# Side-chain edits in a minibinder against a MarR family regulator

The site on this target, a MarR family transcriptional regulator from Gammaproteobacteria, poses a problem of mixed chemistry. Hydrophobic side chains lie among charged residues and exposed backbone groups, spread over helices, strands and loops. A binder must cover the nonpolar surface without leaving buried polar groups unpaired.

Target sequence: MNKYNELPQLPKVEKNKLIILLNQNAVRDTNLIRSFEKPRDFYLFSILLHNEIIRTKENRTIEISIKELQETYKIFRGESKYDLMDFLNQINNEIFSYFVLDKENEILTYNINLDYFDTNSNTFFVNVCLLKGLKINSQKIALFLMSMGPHAKYLHLSHIAKLLDIEDKSQKLKQKSANTAIETLSKHNFIKDTKYDRSKKVFYFKMEDLKLKETIKDLPDIFCLY

Starting minibinder, 93 residues: MRELRFNLNEFEGEPNAYEVVIDIFKFLYFARRLGPTGRLVVSEEDAKKMAERVKKVKDEIDPEIKEKMKKNLLKAAEEFGYEAAKRLFEALS

In silico complex, binder last:
Amino acid sequence: MNKYNELPQLPKVEKNKLIILLNQNAVRDTNLIRSFEKPRDFYLFSILLHNEIIRTKENRTIEISIKELQETYKIFRGESKYDLMDFLNQINNEIFSYFVLDKENEILTYNINLDYFDTNSNTFFVNVCLLKGLKINSQKIALFLMSMGPHAKYLHLSHIAKLLDIEDKSQKLKQKSANTAIETLSKHNFIKDTKYDRSKKVFYFKMEDLKLKETIKDLPDIFCLY
Amino acid sequence: MRELRFNLNEFEGEPNAYEVVIDIFKFLYFARRLGPTGRLVVSEEDAKKMAERVKKVKDEIDPEIKEKMKKNLLKAAEEFGYEAAKRLFEALS
């Protein structure tokens, strides 16, 4: 018998170093990201993806206790464990090939669906810490902009409404929500030189290269963490 | 054992140093996820293209990032057997 069956300890997230790789479909067609109601939801999801890289050595299945999750990550310490378990229990999406919460033992067991990820051309890195302080609507648009890359130049109002899951709302609400999100992203240095064309219903902008460069600097020592 | 195919990015022109660095770290990300029991598949043609892209921009890469890339590529080549990682390590040298 192997005496080293002890589970690895959950790694702590270093400041400015929670970087995940996402498929563009997670943010563009929005089935996963549209379901998030709070910035905490994406942060928790990002932690689960990050732990798959760090913890998986020869076993593709990850186990995390709810206690360990709350003790390790500050964002969850003010939250009831029952509220956290309720959120985890409702997760059901294509990113996971296995996702089971054992409520009695308070253990989450999951496995990442490798078939969901296309490499390079359909994926992009996100430094999740750069999204800190954004409201959920701005966060969703920021994620989409990151998926488009440094050459993104415009967003149509109808696409923003789709990303924010407000397609069925009034035109006035769509416009207000989009204006607020774009303004917030400009204030947080994701984009600059923003302009809205009312006849085309298109926001024009320039991407700020600094956010991309910051992500590259913080990429982990991927193989040296083992 | 499940294989994951690494598809080389297409660019409208020559990729700049940051685009090349990101592609290399994507390769490393998936190579690590597959570990000893998985396999990342890169065609010989694509491995050569990746190396040529690296050679063109290697002197534009931030030295600290370049050393991080070399260390990770060497480990992927020697410990996990990724031939493409060896080629990329040599292209950075």

All structures and effects on binding described here come from computation, not experiment. Each mutant is made from, and compared with, the best design so far, called the template. Edits always refer to binder residues.

## 1. Lys26Glu

Lys26, in helix 1, lies against target Leu21, Thr123 and Phe125 and hydrogen-bonds to the backbone of Asn120 and Thr123. Following Lys26Glu, the binder is predicted to bind more weakly. Glutamate keeps the packing and a hydrogen bond to target Thr123, but the backbone bonds disappear and the binder shifts. A carboxylate cannot donate to backbone carbonyls, which probably explains the loss.

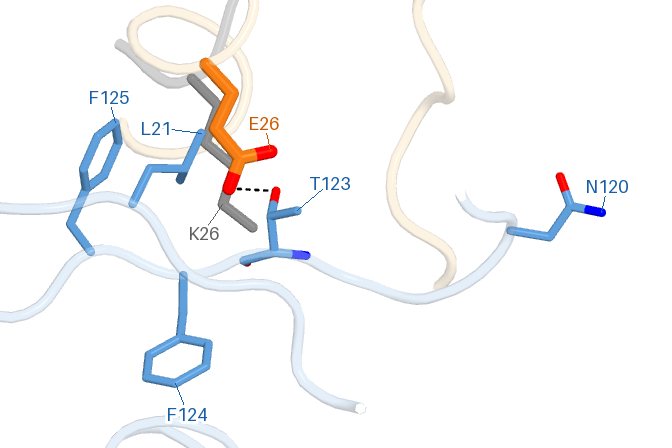
Lys26Glu, with the old side chain in gray, the new one in orange, and target Leu21, Asn120, Thr123 and Phe125 in blue. Throughout, dashed lines are the polar contacts of just the one model drawn; the text goes by what most predictions agree on, which may be fewer bonds.

## 2. Arg2Glu

Arg2, in the N-terminal loop, touches target Leu114 and forms a salt bridge with Asp115. As a variant of the template, Arg2Glu is modelled as a weaker binder. Glutamate pairs with target Arg60 instead, which apparently does not compensate for placing a negative charge near Asp115.

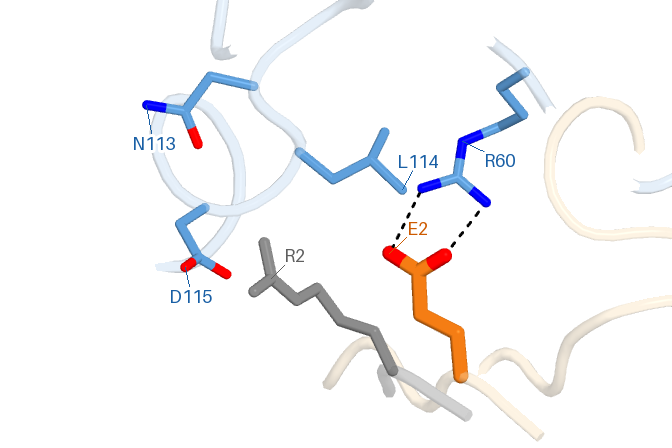
Arg2Glu with target Arg60, Leu114 and Asp115.

## 3. Arg2Lys

The same arginine, beside target Leu114 and Asp115, now becomes lysine. With Arg2Lys in place, the binder roughly matches the template in predicted binding. Lysine keeps the salt bridge but not the packing, suggesting that charge matters more here than shape. The template retains Arg2.

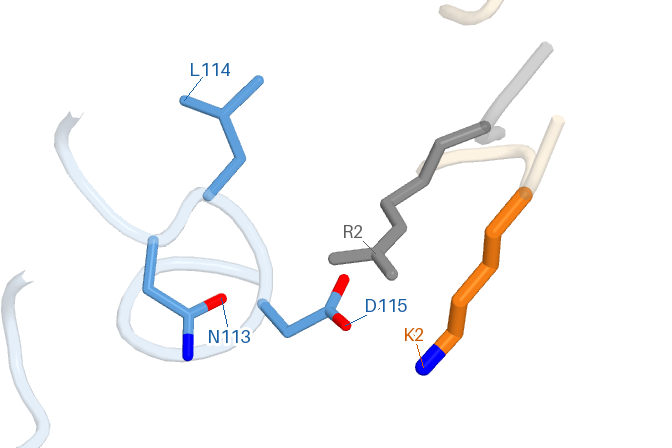
Arg2Lys with target Asn113, Leu114 and Asp115.

## 4. Arg5Glu

Arg5, in the same loop, hydrogen-bonds to target Thr119 through its own backbone. The computed outcome for Arg5Glu, relative to the template, is essentially neutral. Glutamate only grazes target Asn120, and the Thr119 bond is absent. Neither that bond nor the side-chain charge seems to contribute much, and the edit is not kept.

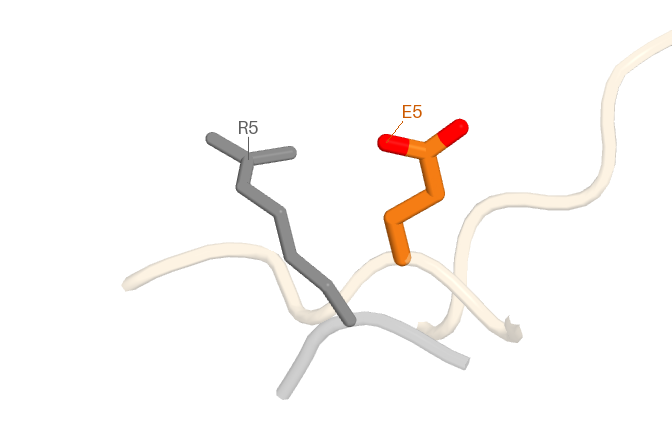
Arg5Glu, with no target residue near enough to be drawn.

## 5. Tyr18Asp

Tyr18, in helix 1, rests against Ile216 on a target helix. In the Tyr18Asp mutant, the modelled interaction is strengthened. Aspartate still touches target Ile216, reaches Leu212 and forms a salt bridge with Lys213. The binder also shifts, bringing its Phe25 onto target Pro220 and its Tyr29 onto target Phe223, while some other packing is lost. The new charge pair is a likely cause, perhaps helped by this repositioning. This mutant becomes the template.

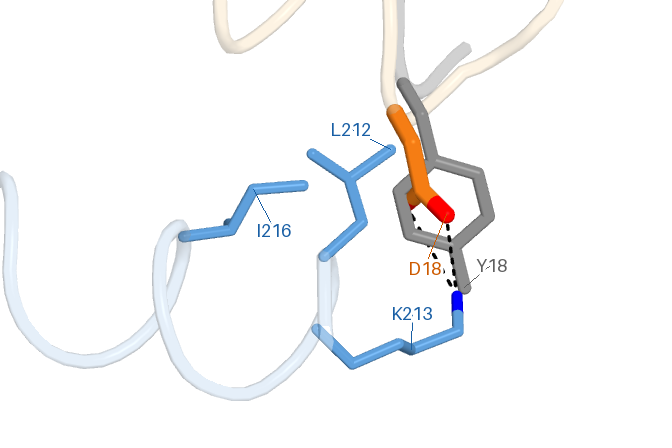
Tyr18Asp with target Leu212, Lys213 and Ile216.

## 6. Phe6Thr

Phe6, in the N-terminal loop, lies against target Asn120. Carrying Phe6Thr, the binder is impaired in predicted binding relative to the template. Threonine makes no lasting contact with the target, probably because it is too short to replace the ring.

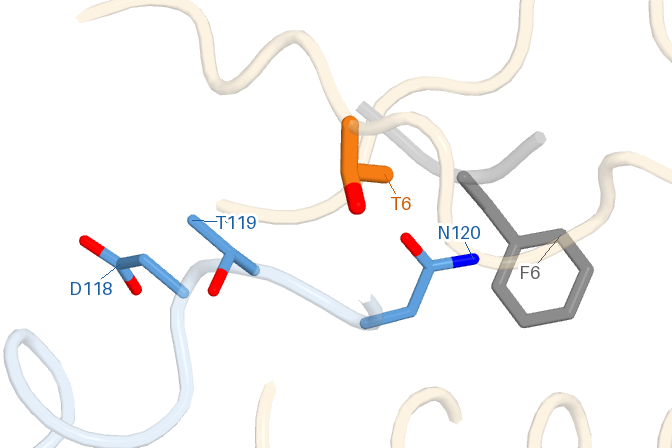
Phe6Thr with target Asp118, Thr119 and Asn120.

## 7. Phe6Leu

Leucine now replaces the phenyl ring that meets target Asn120. Following Phe6Leu, the binder is expected to bind more weakly. Leucine merely brushes target Thr119 and does not take over the Asn120 contact, so hydrophobicity alone appears insufficient.

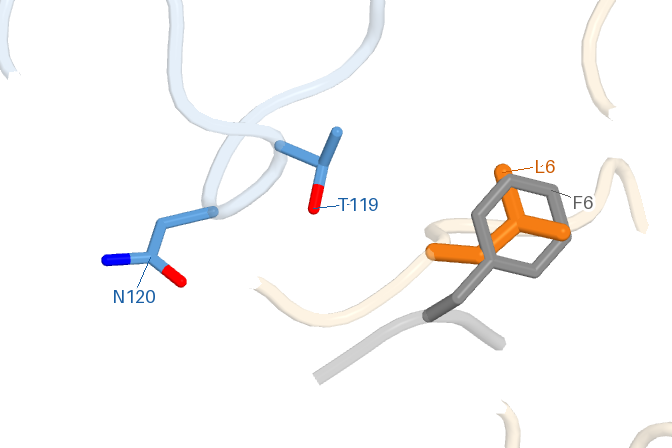
Phe6Leu with target Thr119 and Asn120.

## 8. Asn72Arg

In the template, Asn72 of helix 3 touches target Cys224 and hydrogen-bonds to the backbone of Leu225. The Asn72Arg variant is predicted to be about as effective a binder. Arginine bonds to the backbone of target Pro220, Phe223 and Tyr226 and lies against Phe223. However, the binder shifts and its Asp18 loses the salt bridge to target Lys213, so gains and losses may cancel. The edit is not adopted.

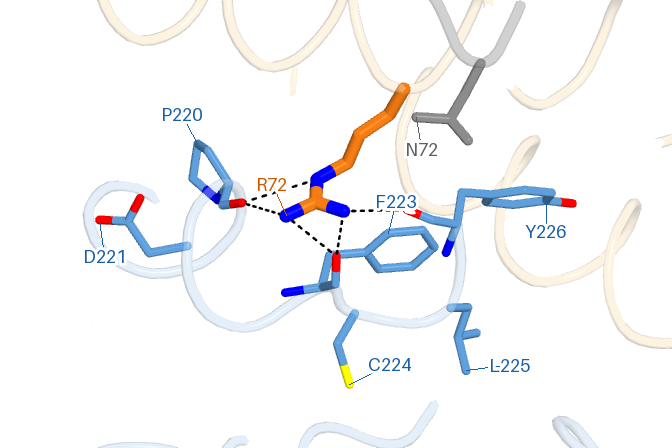
Asn72Arg with target Pro220, Phe223, Cys224, Leu225 and Tyr226.

## 9. Phe6Tyr

This edit adds a hydroxyl to the ring resting on target Asn120. With Phe6Tyr in place, the binder underperforms the template in computed binding. Tyrosine keeps the Asn120 contact, so the contacts offer no clear explanation. Together with threonine and leucine, the result suggests a narrow preference for phenylalanine.

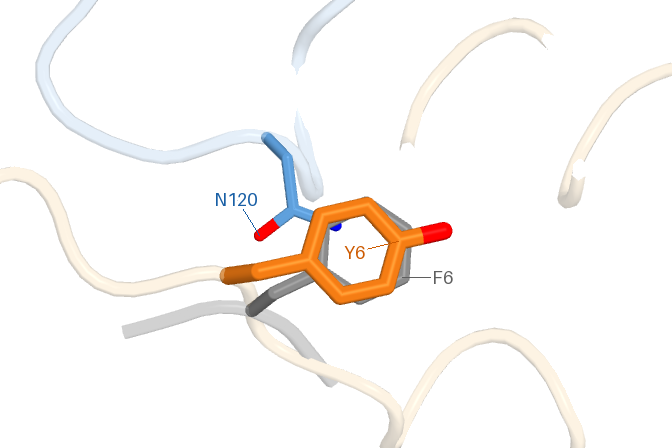
Phe6Tyr with target Asn120.

## 10. Asp18Phe

Asp18 touches target Leu212 and Ile216 and pairs with Lys213. The predicted outcome for Asp18Phe, measured against the template, is a loss. The binder shifts, and phenylalanine contacts only target Ile216, as the original tyrosine did. Both aromatic residues rank below aspartate, supporting the inference that charge pairing is worth more here than bulk.

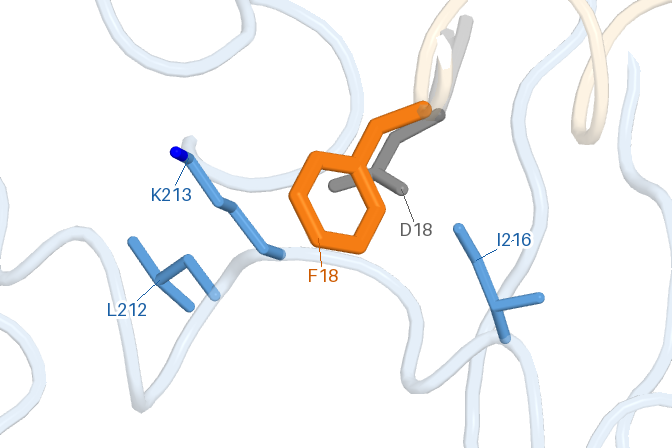
Asp18Phe with target Leu212, Lys213 and Ile216.

## 11. Asn72Ser

A smaller polar residue replaces the asparagine that meets target Cys224 and the Leu225 backbone. In the Asn72Ser mutant, the modelled interaction is approximately preserved. Serine keeps the backbone hydrogen bond and sits against target Leu225, apparently doing much the same job. The template is unchanged.

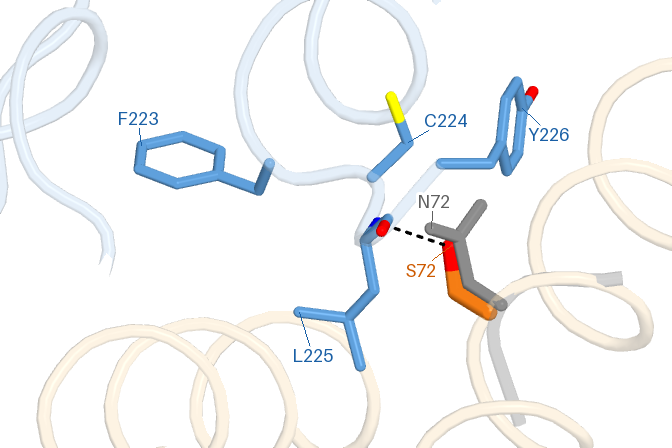
Asn72Ser with target Phe223, Cys224, Leu225 and Tyr226.

## 12. Arg33Gly

Arg33, in helix 1, contacts target Leu114 and Glu52, forming a salt bridge with the latter. Carrying Arg33Gly, the binder is largely unchanged in predicted binding. Glycine scarcely reaches target Ile53, but binder Lys26 and Tyr29 gain contacts with target Leu21. Either these compensate or the salt bridge is worth little. The template keeps Arg33.

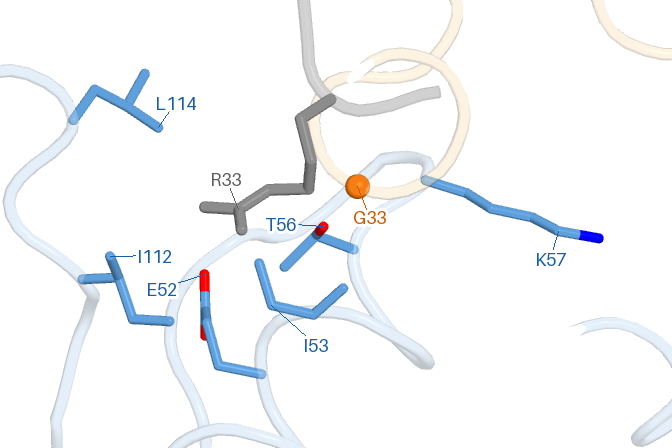
Arg33Gly with target Glu52, Ile53 and Leu114.

## 13. Lys26Leu

In the current template, Lys26 hydrogen-bonds to the backbone of target Thr123 and lies against Phe125. Following Lys26Leu, the binder is predicted to bind far more weakly. It adopts a different pose, with leucine against target Ile19 and Phe125. Like glutamate, leucine offers packing but no side-chain donor, suggesting that the lysine amine helps position helix 1.

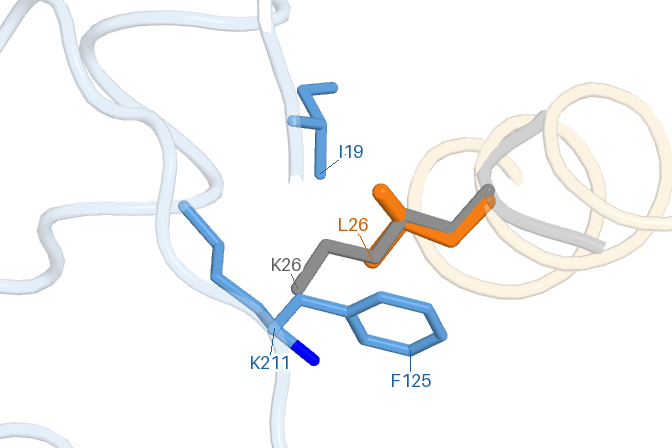
Lys26Leu, with the old binder laid onto the new pose, beside target Ile19, Phe125 and Lys211.

## 14. Asn72Tyr

An aromatic residue now replaces the asparagine next to target Cys224 and Leu225. As a variant of the template, Asn72Tyr is modelled as a stronger binder. Tyrosine nestles against target Pro220, Phe223 and Tyr226 and hydrogen-bonds to the backbone of Pro220, Phe223 and Cys224. Binder Leu28 also gains contact with target Tyr226. Arginine made similar backbone bonds without benefit, so the advantage probably lies in broader packing while the binder's Asp18 salt bridge survives. This mutant becomes the template.

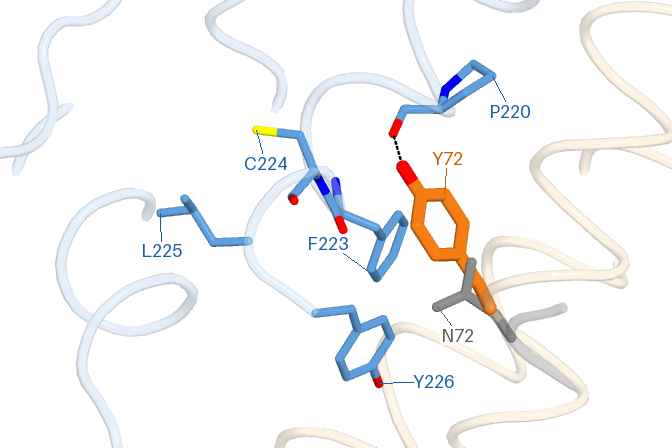
Asn72Tyr with target Pro220, Phe223, Cys224 and Tyr226.

## 15. Lys68Trp

Lys68, in helix 3, touches target Pro220 and forms a salt bridge with Asp221. With Lys68Trp in place, the binder falls far below the template in predicted binding. Tryptophan keeps the Pro220 contact but cannot pair with the acid, and binder Leu28 loses its hold on target Tyr226. Both the missing charge and the added bulk may contribute. Lys68 is retained.

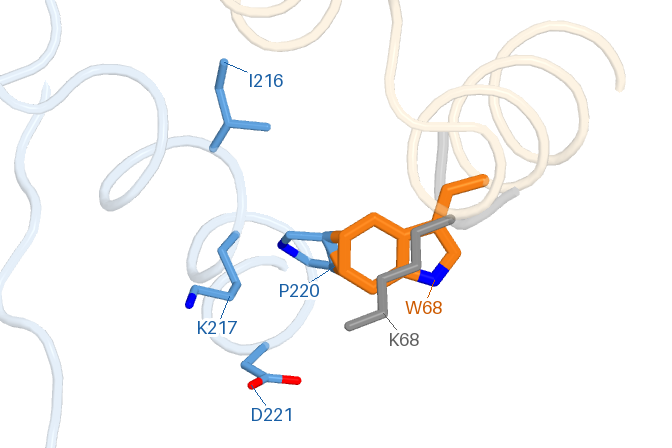
Lys68Trp with target Ile216, Lys217, Pro220 and Asp221.

## Final design

The best design overall is Tyr18Asp+Asn72Tyr. It has a confidently modelled interface and is predicted to bind far better than the starting minibinder.

Final sequence: MRELRFNLNEFEGEPNADEVVIDIFKFLYFARRLGPTGRLVVSEEDAKKMAERVKKVKDEIDPEIKEKMKKYLLKAAEEFGYEAAKRLFEALS

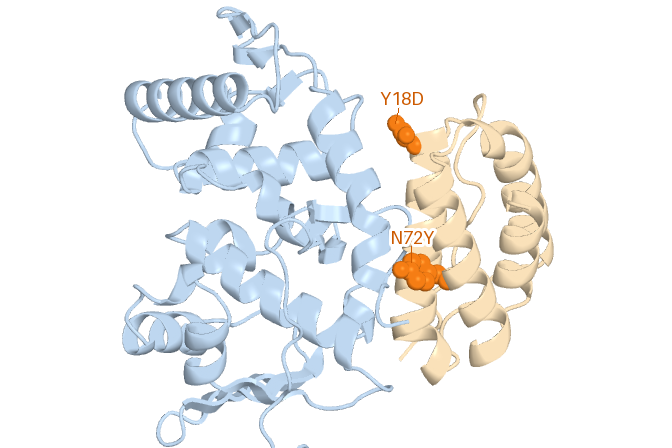
The final complex, with the target in pale blue, the binder in pale orange, and the Tyr18Asp+Asn72Tyr side chains as orange spheres.

## What this target wants from a binder

The predictions favor a hydrophobic center bordered by well-placed polar groups. Binder Ile22, Phe25, Leu28, Tyr29 and Phe30 cover a surface that includes target Leu21, Phe125, Ile216 and Phe223, although no mutant tests these binder positions.

Around that center, the favored binder has aspartate at position 18 to pair with target Lys213, and lysine at 26 to bond to the target backbone at Thr123. In helix 3, it has lysine at 68 facing target Asp221, and tyrosine at 72 to combine packing with hydrogen bonding along the target's C-terminal segment. Its N-terminal loop does best with phenylalanine at 6 and either arginine or lysine at 2. Glutamate at 5 and glycine at 33 are tolerated without benefit.

The predictions disfavor acids at binder positions 2 and 26, aromatic rings at 18, and even close substitutes for Phe6. The largest predicted penalties come from replacing Lys26 or Lys68 with a hydrophobic side chain, which keeps some packing but gives up the polar interaction.